Client: My target is an ABC transporter ATP-binding protein from the TACK group, possibly a single domain of it: MSLLLECIGLSKHFGGIPAVDDVTFRLQEKELKCIIGPNGAGKTTLLNLIAGLLKPEAGRIIFKGKDITGLSAHRRAKLGIARTFQLTTVFQKMNVYENLLIANSGRASILDLAETMGLGNKLDRKVSHLSYVDKKRLEIAMAVALNPTLLLLDEPFSGLSEDEIRELTVQIKDLSDKMTVLMIEHKISKVCDLAHRITVLNDGKIICDGKPDEALNDPTVRKVYWKYE

The starting design is a 91-residue minibinder: DEEDEELKQQIKFILDILLRALKDDDSDSPPSKEKRKLVKKIFREMKEVLKEHGLEELADEFEEDDDTERMLKSVRELSKYVYGFDFFDPR

Predicted starting complex, target first:
């Protein structure tokens, strides 16, 4: 497996608070990797730095061997980095088909994009009438419509029941056979059956990077999350 | 504030989608008639969202048009504006 993404000494501060603090982070092609940590650990900031929605104050980002640190989000999308976004009111007034059509920059059929996330029988459904989990599925499908090599998922399990998480996990696993997936989530327990590797962030720093079992058993990780007893 | 930051990110996302929809990177062909119709709908809705948040001068830049090149120019200018400086931060 070759190296797809390398962040080297990334730093970003907000009001003097180091949201990301000297982070060096690597991601291999076709890897499904999760960034985990408590709220405020820097997960979303790191994801946004990779996507180009934020500019780092220090460090570099290398993607496919090219330094992309100074590139806008639009240009990173052209290089194959796609991020999910919450569907706004504008998109909720359109149906599933229309949302996928506007997002589609590849050559995949709209039905194929919809079926990737289990929405094939809902193309005519207005997005405002979708269940919460189906809105999440559409957000992912819209990012996949960009035909990315790297898919960035921002807390896709947030607000979902355990059954819904199990269903979405299967769909995300299927995506990871075709592209590299970097996903942020809150709890290791929700991703331990999905992720190949886990990076744990705390206070803007990586405190663990390894397999799910290694992260679950890491004393520093346990300290951060409190091993209840 | 978190609500203002979320709106700002939504605007950037919408502009990025519009830019890609209007500029078919792999073709000299204009976007399909169906995609152009959706872009015009998004222009109208974006204009209303901007007005609701008191951004009427910016909303005036979001004028729908039958000419895709003019719409692409508007998206590019607004994208430069949004990424050039923070339109929620008076400068």
């Amino acid at each position: 497996m070759s190296l797809l993404l390398e962040c080297i000494g990334l730093s970003k501060h907000f009001g003097g608070i180091p949201a990301v603090d000297d982070v060096t982070f690597r991601l291999q092609e076709k890897e499904l990797k999760c960034i985990i940590g408590p709220n405020g650990a820097g997960k979303t900031t790191l994801l946004n730095l990779i996507a180009g929605l934020l500019k780092p104050e220090a460090g570099r980002i290398i993607f496919k061997g090219k330094d992309i640190t100074g590139l806008s989000a639009h240009r990173r999308a052209k290089l194959g980095i796609a991020r999910t976004f919450q569907l706004t009111t504008v998109f909720q007034k359109m149906n599933v088909y229309e949302n996928l059509l506007i997002a589609n920059s590849g050559r995949a059929s709209i039905l194929d994009l919809a079926e990737t996330m289990g929405l094939g029988n809902k193309l005519d459904r207005k997005v405002s009438h979708l269940s919460y989990v189906d809105k999440k599925r559409l957000e992912i499908a819209m990012a996949v419509a960009l035909n990315p090599t790297l898919l960035l998922l921002d807390e896709p399990f947030s607000g979902l029941s355990e059954d819904e998480i199990r269903e979405l996990t299967v769909q995300i696993k299927d995506l990871s056979d075709k592209m590299t997936v970097l996903m942020i989530e809150h709890k290791i327990s929700k991703v331990c059956d999905l992720a190949h590797r886990i990076t744990v962030l705390n206070d803007g720093k990586i405190i663990c990077d390894g397999k799910p079992d290694e992260a679950l058993n890491d004393p520093t990780v346990r300290k951060v999350y409190w091993k209840y007893e | 504030d978190e609500e203002d930051e979320e709106l700002k990110q939504q605007i950037k996302f919408i502009l990025d989608i519009l830019l890609r929809a209007l500029k078919d990177d792999d073709s000299d062909s204009p976007p399909s008639k169906e995609k152009r119709k959706l872009v015009k709908k998004i222009f109208r809705e974006m204009k209303e969202v901007l007005k609701e948040h008191g951004l009427e001068e910016l909303a005036d830049e979001f004028e729908e048009d039958d000419d895709t090149e003019r719409m692409l120019k508007s998206v590019r200018e607004l994208s430069k504006y949004v990424y050039g400086f923070d339109f929620f931060d008076p400068r």

Where does it sit?

Consultant: Its first two helices cover a hydrophobic patch of target residues, including F85, V90, F91, M94, L101 and I102, bordered by H74, K78, K93 and E98. All structures and outcomes here are computed predictions of the interface, not measurements. Each trial builds on the current lead and is compared with it.

Client: Binder F13 packs on target F85 and F91, and binder E45 makes a salt bridge with target K93. Would F13N+E45T hurt binding?

Consultant: Yes, it's predicted to hurt. N13 loses target F91 and T45 loses the salt bridge. Either loss could be responsible.

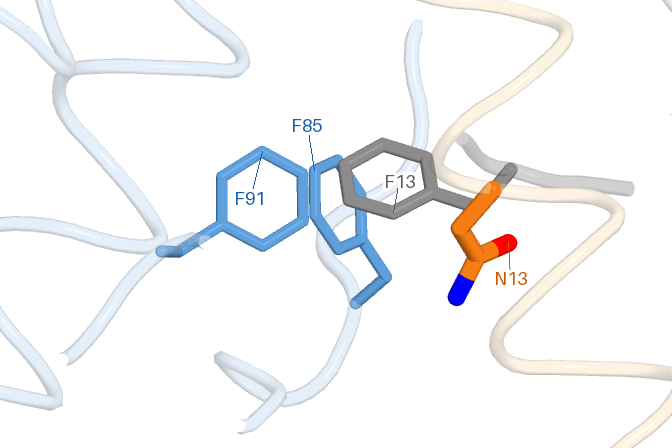
F13N beside target F85 and F91, with the old side chain gray, the new one orange and target residues blue. Dashes in these pictures mark polar contacts in a single prediction; a bond that most other predictions lack is treated as absent in the text.

Client: Binder E34 hydrogen-bonds to target Y97 and touches L101. True or false: E34R+E45L, which also replaces that salt-bridging glutamate, weakens binding.

Consultant: False; predicted binding barely shifts. R34 keeps the hydrogen bond, and L45 still lies against target V90 and K93. The salt bridge seems dispensable, at least in this pairing.

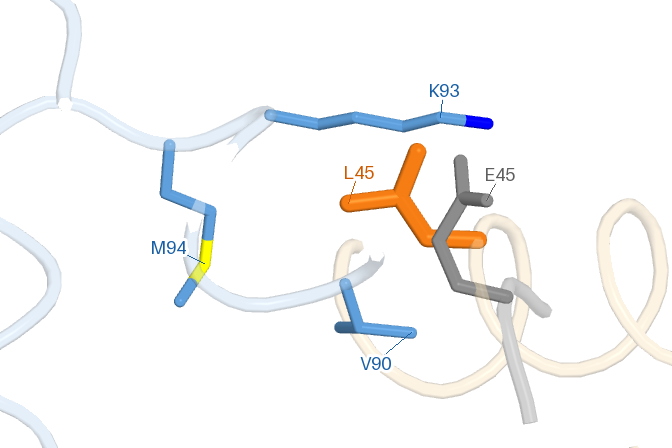
E45L with target V90, K93 and M94.

Client: Binder Q9 grazes target L53 and F85, while binder I17 rests on target F91 and I102. Your call on Q9I+I17L: keep, cut or indifferent?

Consultant: Keep; modelled binding improves, making this the current lead. I9 packs against target L53 and L54, and L17 adds target A103. Both plausibly bury more hydrophobic surface, though their contributions can't be separated.

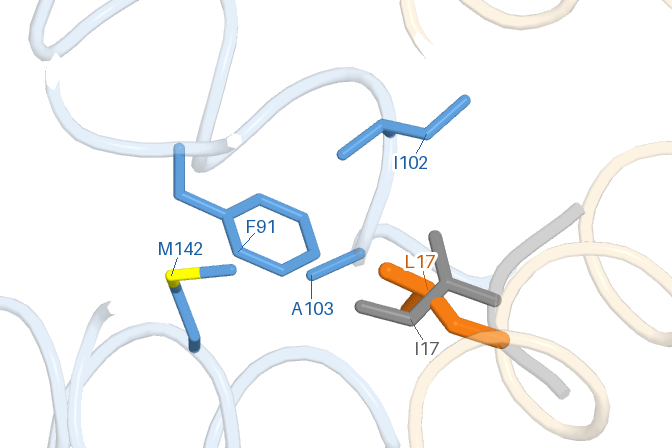
I17L with target F91, I102, A103 and M142.

Client: Binder L19 touches target H74, and binder L38 meets target E98, L101 and I102. Which binds more tightly, L19P+L38I or the current lead?

Consultant: The current lead, by prediction. I38 adds target M94, but P19 hardly reaches target H74, and binder I9 loses its leucine partners. Proline lacks a backbone NH and may distort the first helix.

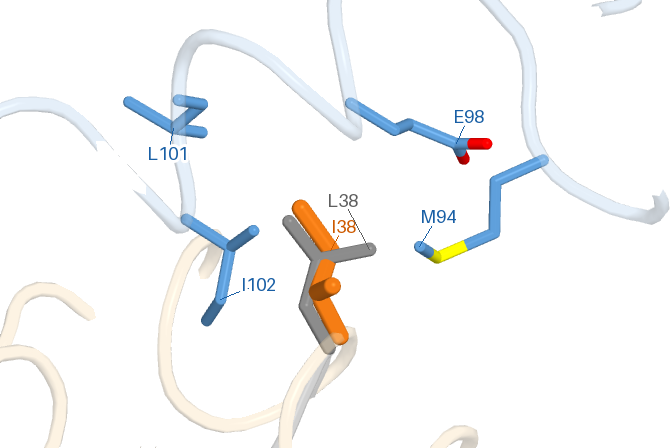
L38I with target M94, E98, L101 and I102.

Client: Binder E45 contacts target V90 and K93, and binder V49 skims V90. Does E45M+V49A improve affinity?

Consultant: No, computed affinity drops. M45 gains target M94 without the salt bridge, A49 has no lasting contact, and binder L17 loses target I102. Since the bridge was expendable earlier, altered packing may matter more.

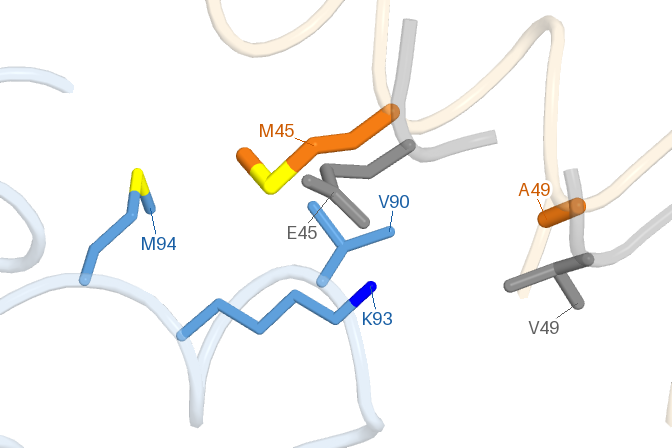
E45M+V49A with target V90, K93 and M94.

Client: Binder Q10 lies against target T88, and binder loop residue D24 has no stable partner. Would Q10R+D24L hurt?

Consultant: Yes, binding is expected to suffer. R10 only brushes target T88, L24 only brushes target K78, and binder L17 and L38 both lose target I102. The changes may unsettle the central packing.

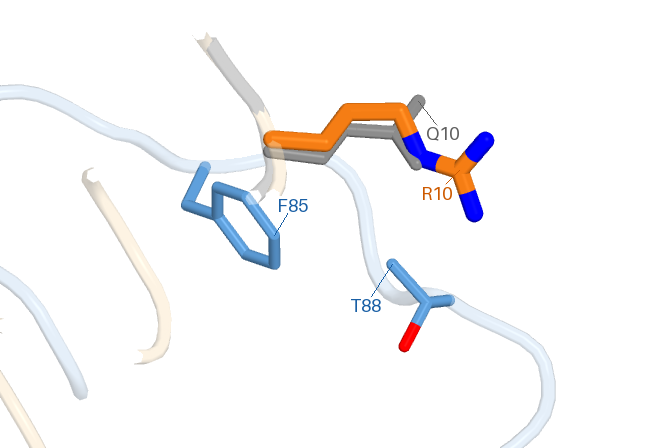
Q10R with target F85 and T88.

Client: Binder I42 sits on target V90, M94 and I102, and binder L19 on target H74. True or false: L19M+I42N makes a weaker binder.

Consultant: True, far weaker in the prediction, with no reliable placement on the target. I suspect the polar asparagine amid hydrophobic side chains, though L19M comes with it.

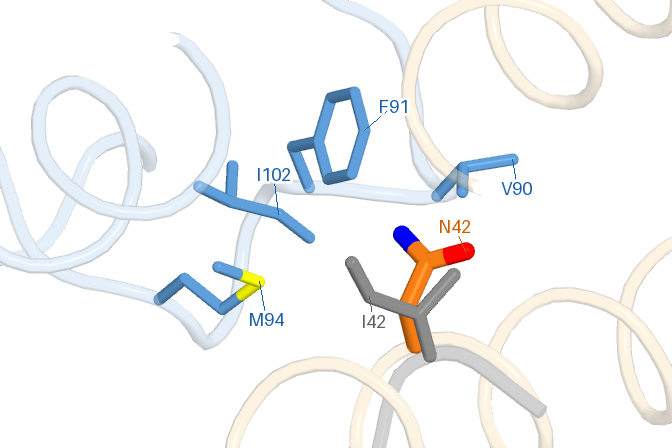
I42N with target V90, F91, M94 and I102.

Client: Binder D25 forms a salt bridge with target K78, next to the unengaged binder D24. Keep or cut D24L+D25E?

Consultant: Cut; predicted binding worsens sharply. The binder shifts, and neither new residue holds a target contact. Glutamate preserves the charge, so loop geometry may be the problem. D24L has now appeared in two setbacks, never alone.

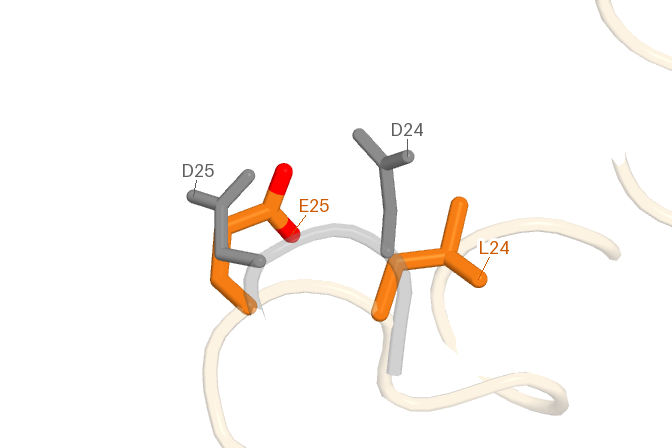
D24L+D25E with the old binder overlaid on the new pose, and no target residue near enough to draw.

Client: Binder E34 bonds to target Y97, and binder L38 touches target E98, L101 and I102. How does E34L+L38H compare with the current lead?

Consultant: The current lead should bind more tightly. L34 loses the hydrogen bond; H38 forms one with target E98 but leaves L101, and the binder moves. The new polar contact apparently doesn't repay those losses.

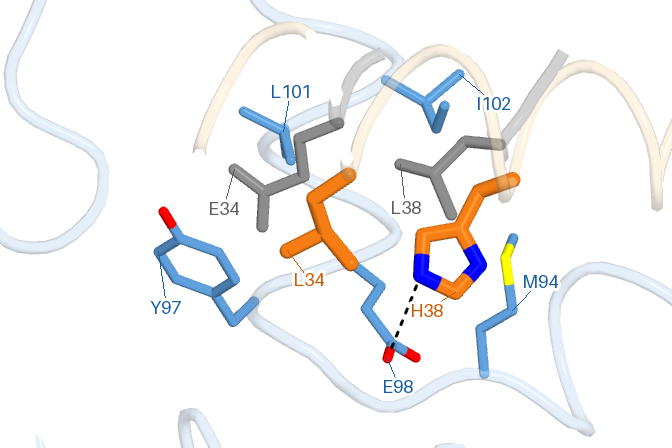
E34L+L38H with target M94, Y97, E98, L101 and I102.

Client: Binder G84, in the fourth helix, has no persistent contact, while binder L38 has those same three partners. Does L38I+G84N improve affinity?

Consultant: Yes, predicted affinity improves, and this becomes the current lead. I38 adds target M94, and N84 hydrogen-bonds to target K55, plausibly extending the interface. L38I's opposite results point to its companions: L19P probably harms, G84N may help, or both.

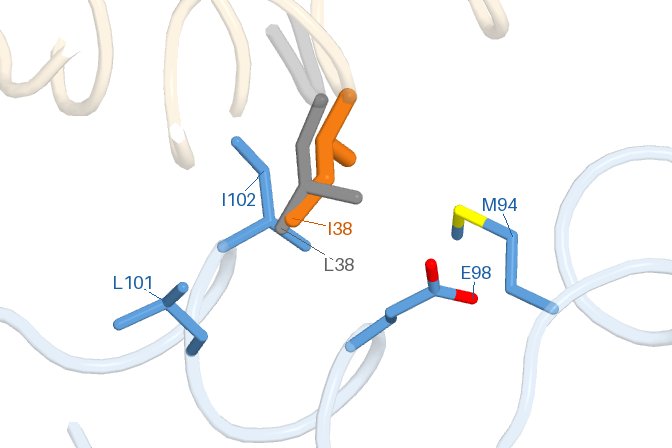
L38I with target M94, E98, L101 and I102.

Client: Binder F13 still covers target F85 and F91, and binder D16 touches target H74. Would F13N+D16A hurt?

Consultant: No, likely no real effect. N13 trades target F91 for L53, A16 retains target H74, and binder R20 gains hydrogen bonds to target S105 and the A77 backbone. These may offset losing the ring. The current lead stays.

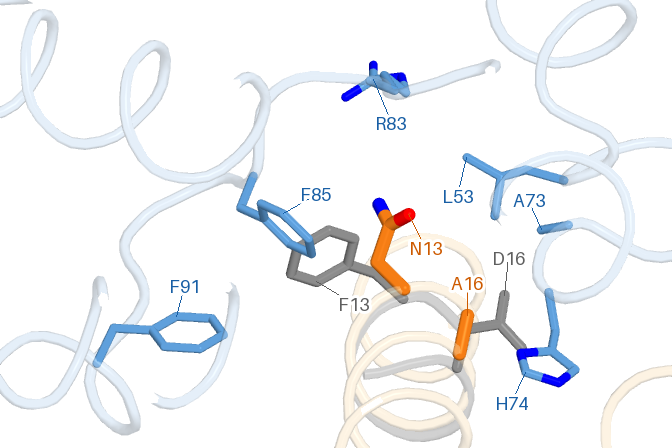
F13N+D16A with target L53, A73, H74, R83, F85 and F91.

Client: Binder Q10 now meets target F85 and T88, and binder Y83 lightly touches target G52, L53, K55 and A73. True or false: Q10E+Y83I weakens binding.

Consultant: True, as modelled. E10 hydrogen-bonds to target T88 but loses F85, and I83 makes no steady contact. A charge beside the hydrophobic patch may be costly, as may removing the tyrosine.

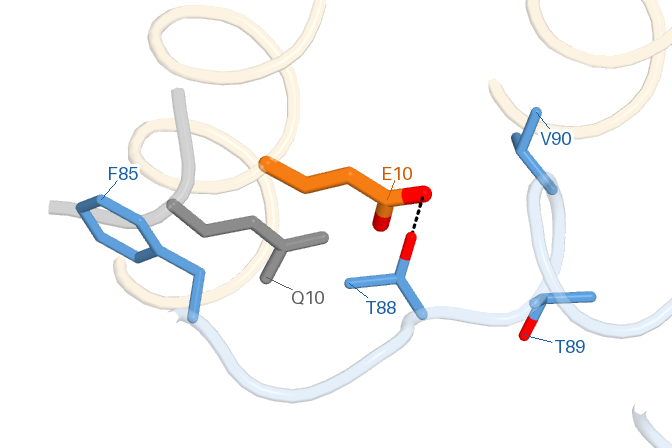
Q10E with target F85, T88, T89 and V90.

Client: Binder loop residues K23 and P90 make no regular target contact. What's your call on K23E+P90S?

Consultant: Indifferent; computed binding is flat, so neither carries forward. E23 gains a hydrogen bond to target H74 and a salt bridge with K78, while S90 stays unengaged. Exposed polar pairs often gain little because they compete with water.

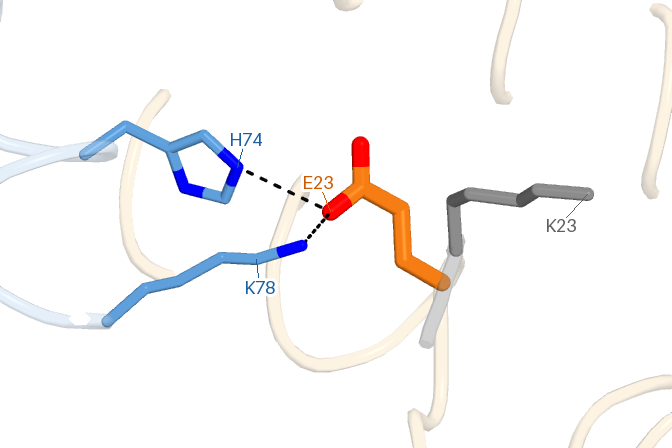
K23E with target H74 and K78.

Client: Binder P31 has no steady partner, and binder F13 has its two target phenylalanines. Which binds more tightly, F13N+P31E or the current lead?

Consultant: The current lead is predicted to. E31 reaches target L101, but N13 touches only target L53, and binder K23 comes near the like-charged target K78. Losing the ring may go uncompensated here.

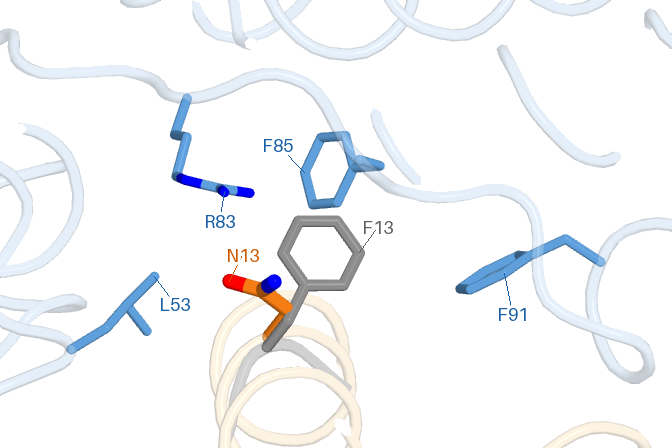
F13N with target L53, R83, F85 and F91.

Client: Binder I14 packs on target F91, and binder I38 on target M94, E98, L101 and I102. Does I14F+I38E improve affinity?

Consultant: No, predicted affinity falls steeply. The binder adopts a different pose, with its new phenylalanine against the target's own F14 and I17, and E38 out of contact. The original pose would put E38 among hydrophobic residues and near target E98, probably unfavorably; the bulkier ring could also interfere.

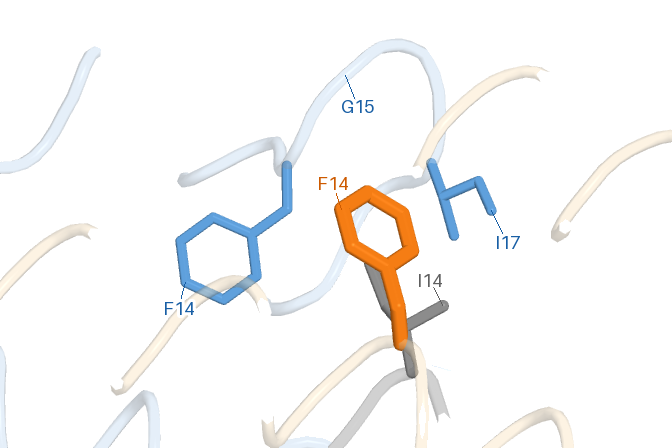
I14F with target F14, G15 and I17, the old binder overlaid on the new pose.

Client: Binder L19 leans on target H74, and binder D25 pairs with target K78. Would L19Y+D25R hurt?

Consultant: No, little change is expected. Y19 keeps target H74, while R25 scarcely touches target K78. Even charge reversal is tolerated, so losing this bridge probably doesn't by itself explain the result with D24L+D25E.

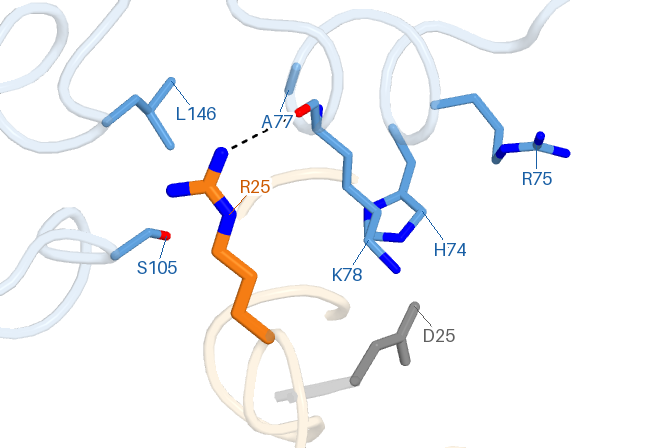
D25R with target H74, R75, A77, K78, S105 and L146.

Client: Binder I9 contacts target L53 and L54, and binder F13 contacts target F85 and F91. True or false: I9V+F13Q weakens binding.

Consultant: False; modelled binding is about level. V9 largely withdraws, but Q13 keeps target F85 and hydrogen-bonds to the backbone of target T84 and Q86, possibly replacing the lost packing. The current lead stays.

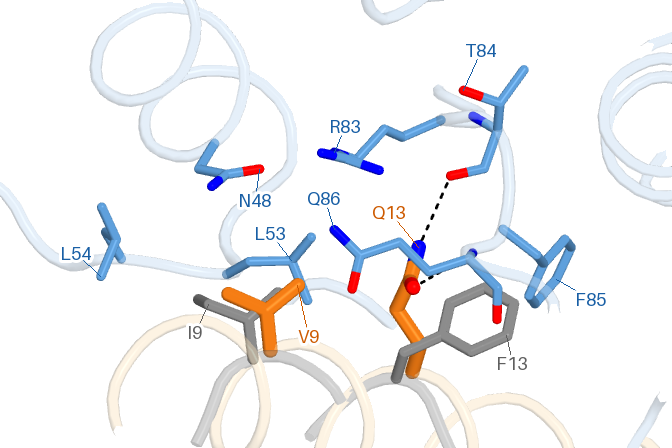
I9V+F13Q with target N48, L53, L54, R83, T84, F85 and Q86.

Client: Binder Q10 touches target F85 and T88, and binder E34 hydrogen-bonds to target Y97. Keep or cut Q10E+E34W?

Consultant: Cut; predicted binding worsens. E10 keeps both partners and adds a hydrogen bond to target T88. W34 packs on target Y97, E98 and L101 but loses the bond to Y97. That loss or the charge on E10 could be responsible; each also features in an earlier setback.

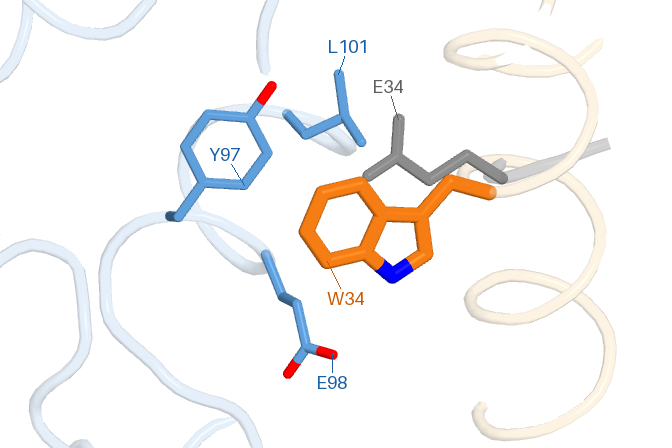
E34W with target Y97, E98 and L101.

Client: Which design is best overall?

Consultant: The one carrying Q9I+I17L+L38I+G84N, which has a confidently modelled interface and is predicted to bind better than the start: DEEDEELKIQIKFILDLLLRALKDDDSDSPPSKEKRKIVKKIFREMKEVLKEHGLEELADEFEEDDDTERMLKSVRELSKYVYNFDFFDPR

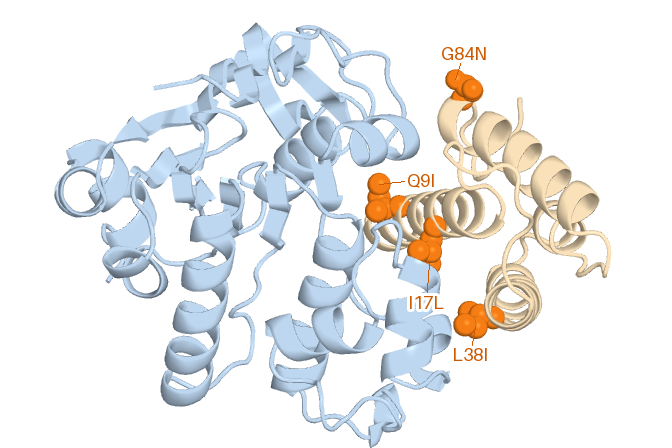
The final complex, with the target pale blue, the binder pale orange and side chains differing from the start as orange spheres.

Client: So what does this target want from a binder?

Consultant: The predictions favor an aliphatic core, with binder I14, L17, I38 and I42 covering target V90, F91, M94, L101 and I102. Around it, the best design places binder I9 on target L53 and L54, and binder N84 in hydrogen-bonding reach of target K55. Binder position 13 suits phenylalanine, though polar residues can pass when other contacts form. The predictions also lean toward neutral glutamine at binder position 10 and a side chain at 34 that hydrogen-bonds to target Y97. Salt bridges to target K78 and K93 look optional.

They disfavor polar or charged residues at binder positions 38 and 42, proline at 19 in the first helix, and leucine at 24 in the loop. Because every substitution comes paired with another, these preferences remain inferences.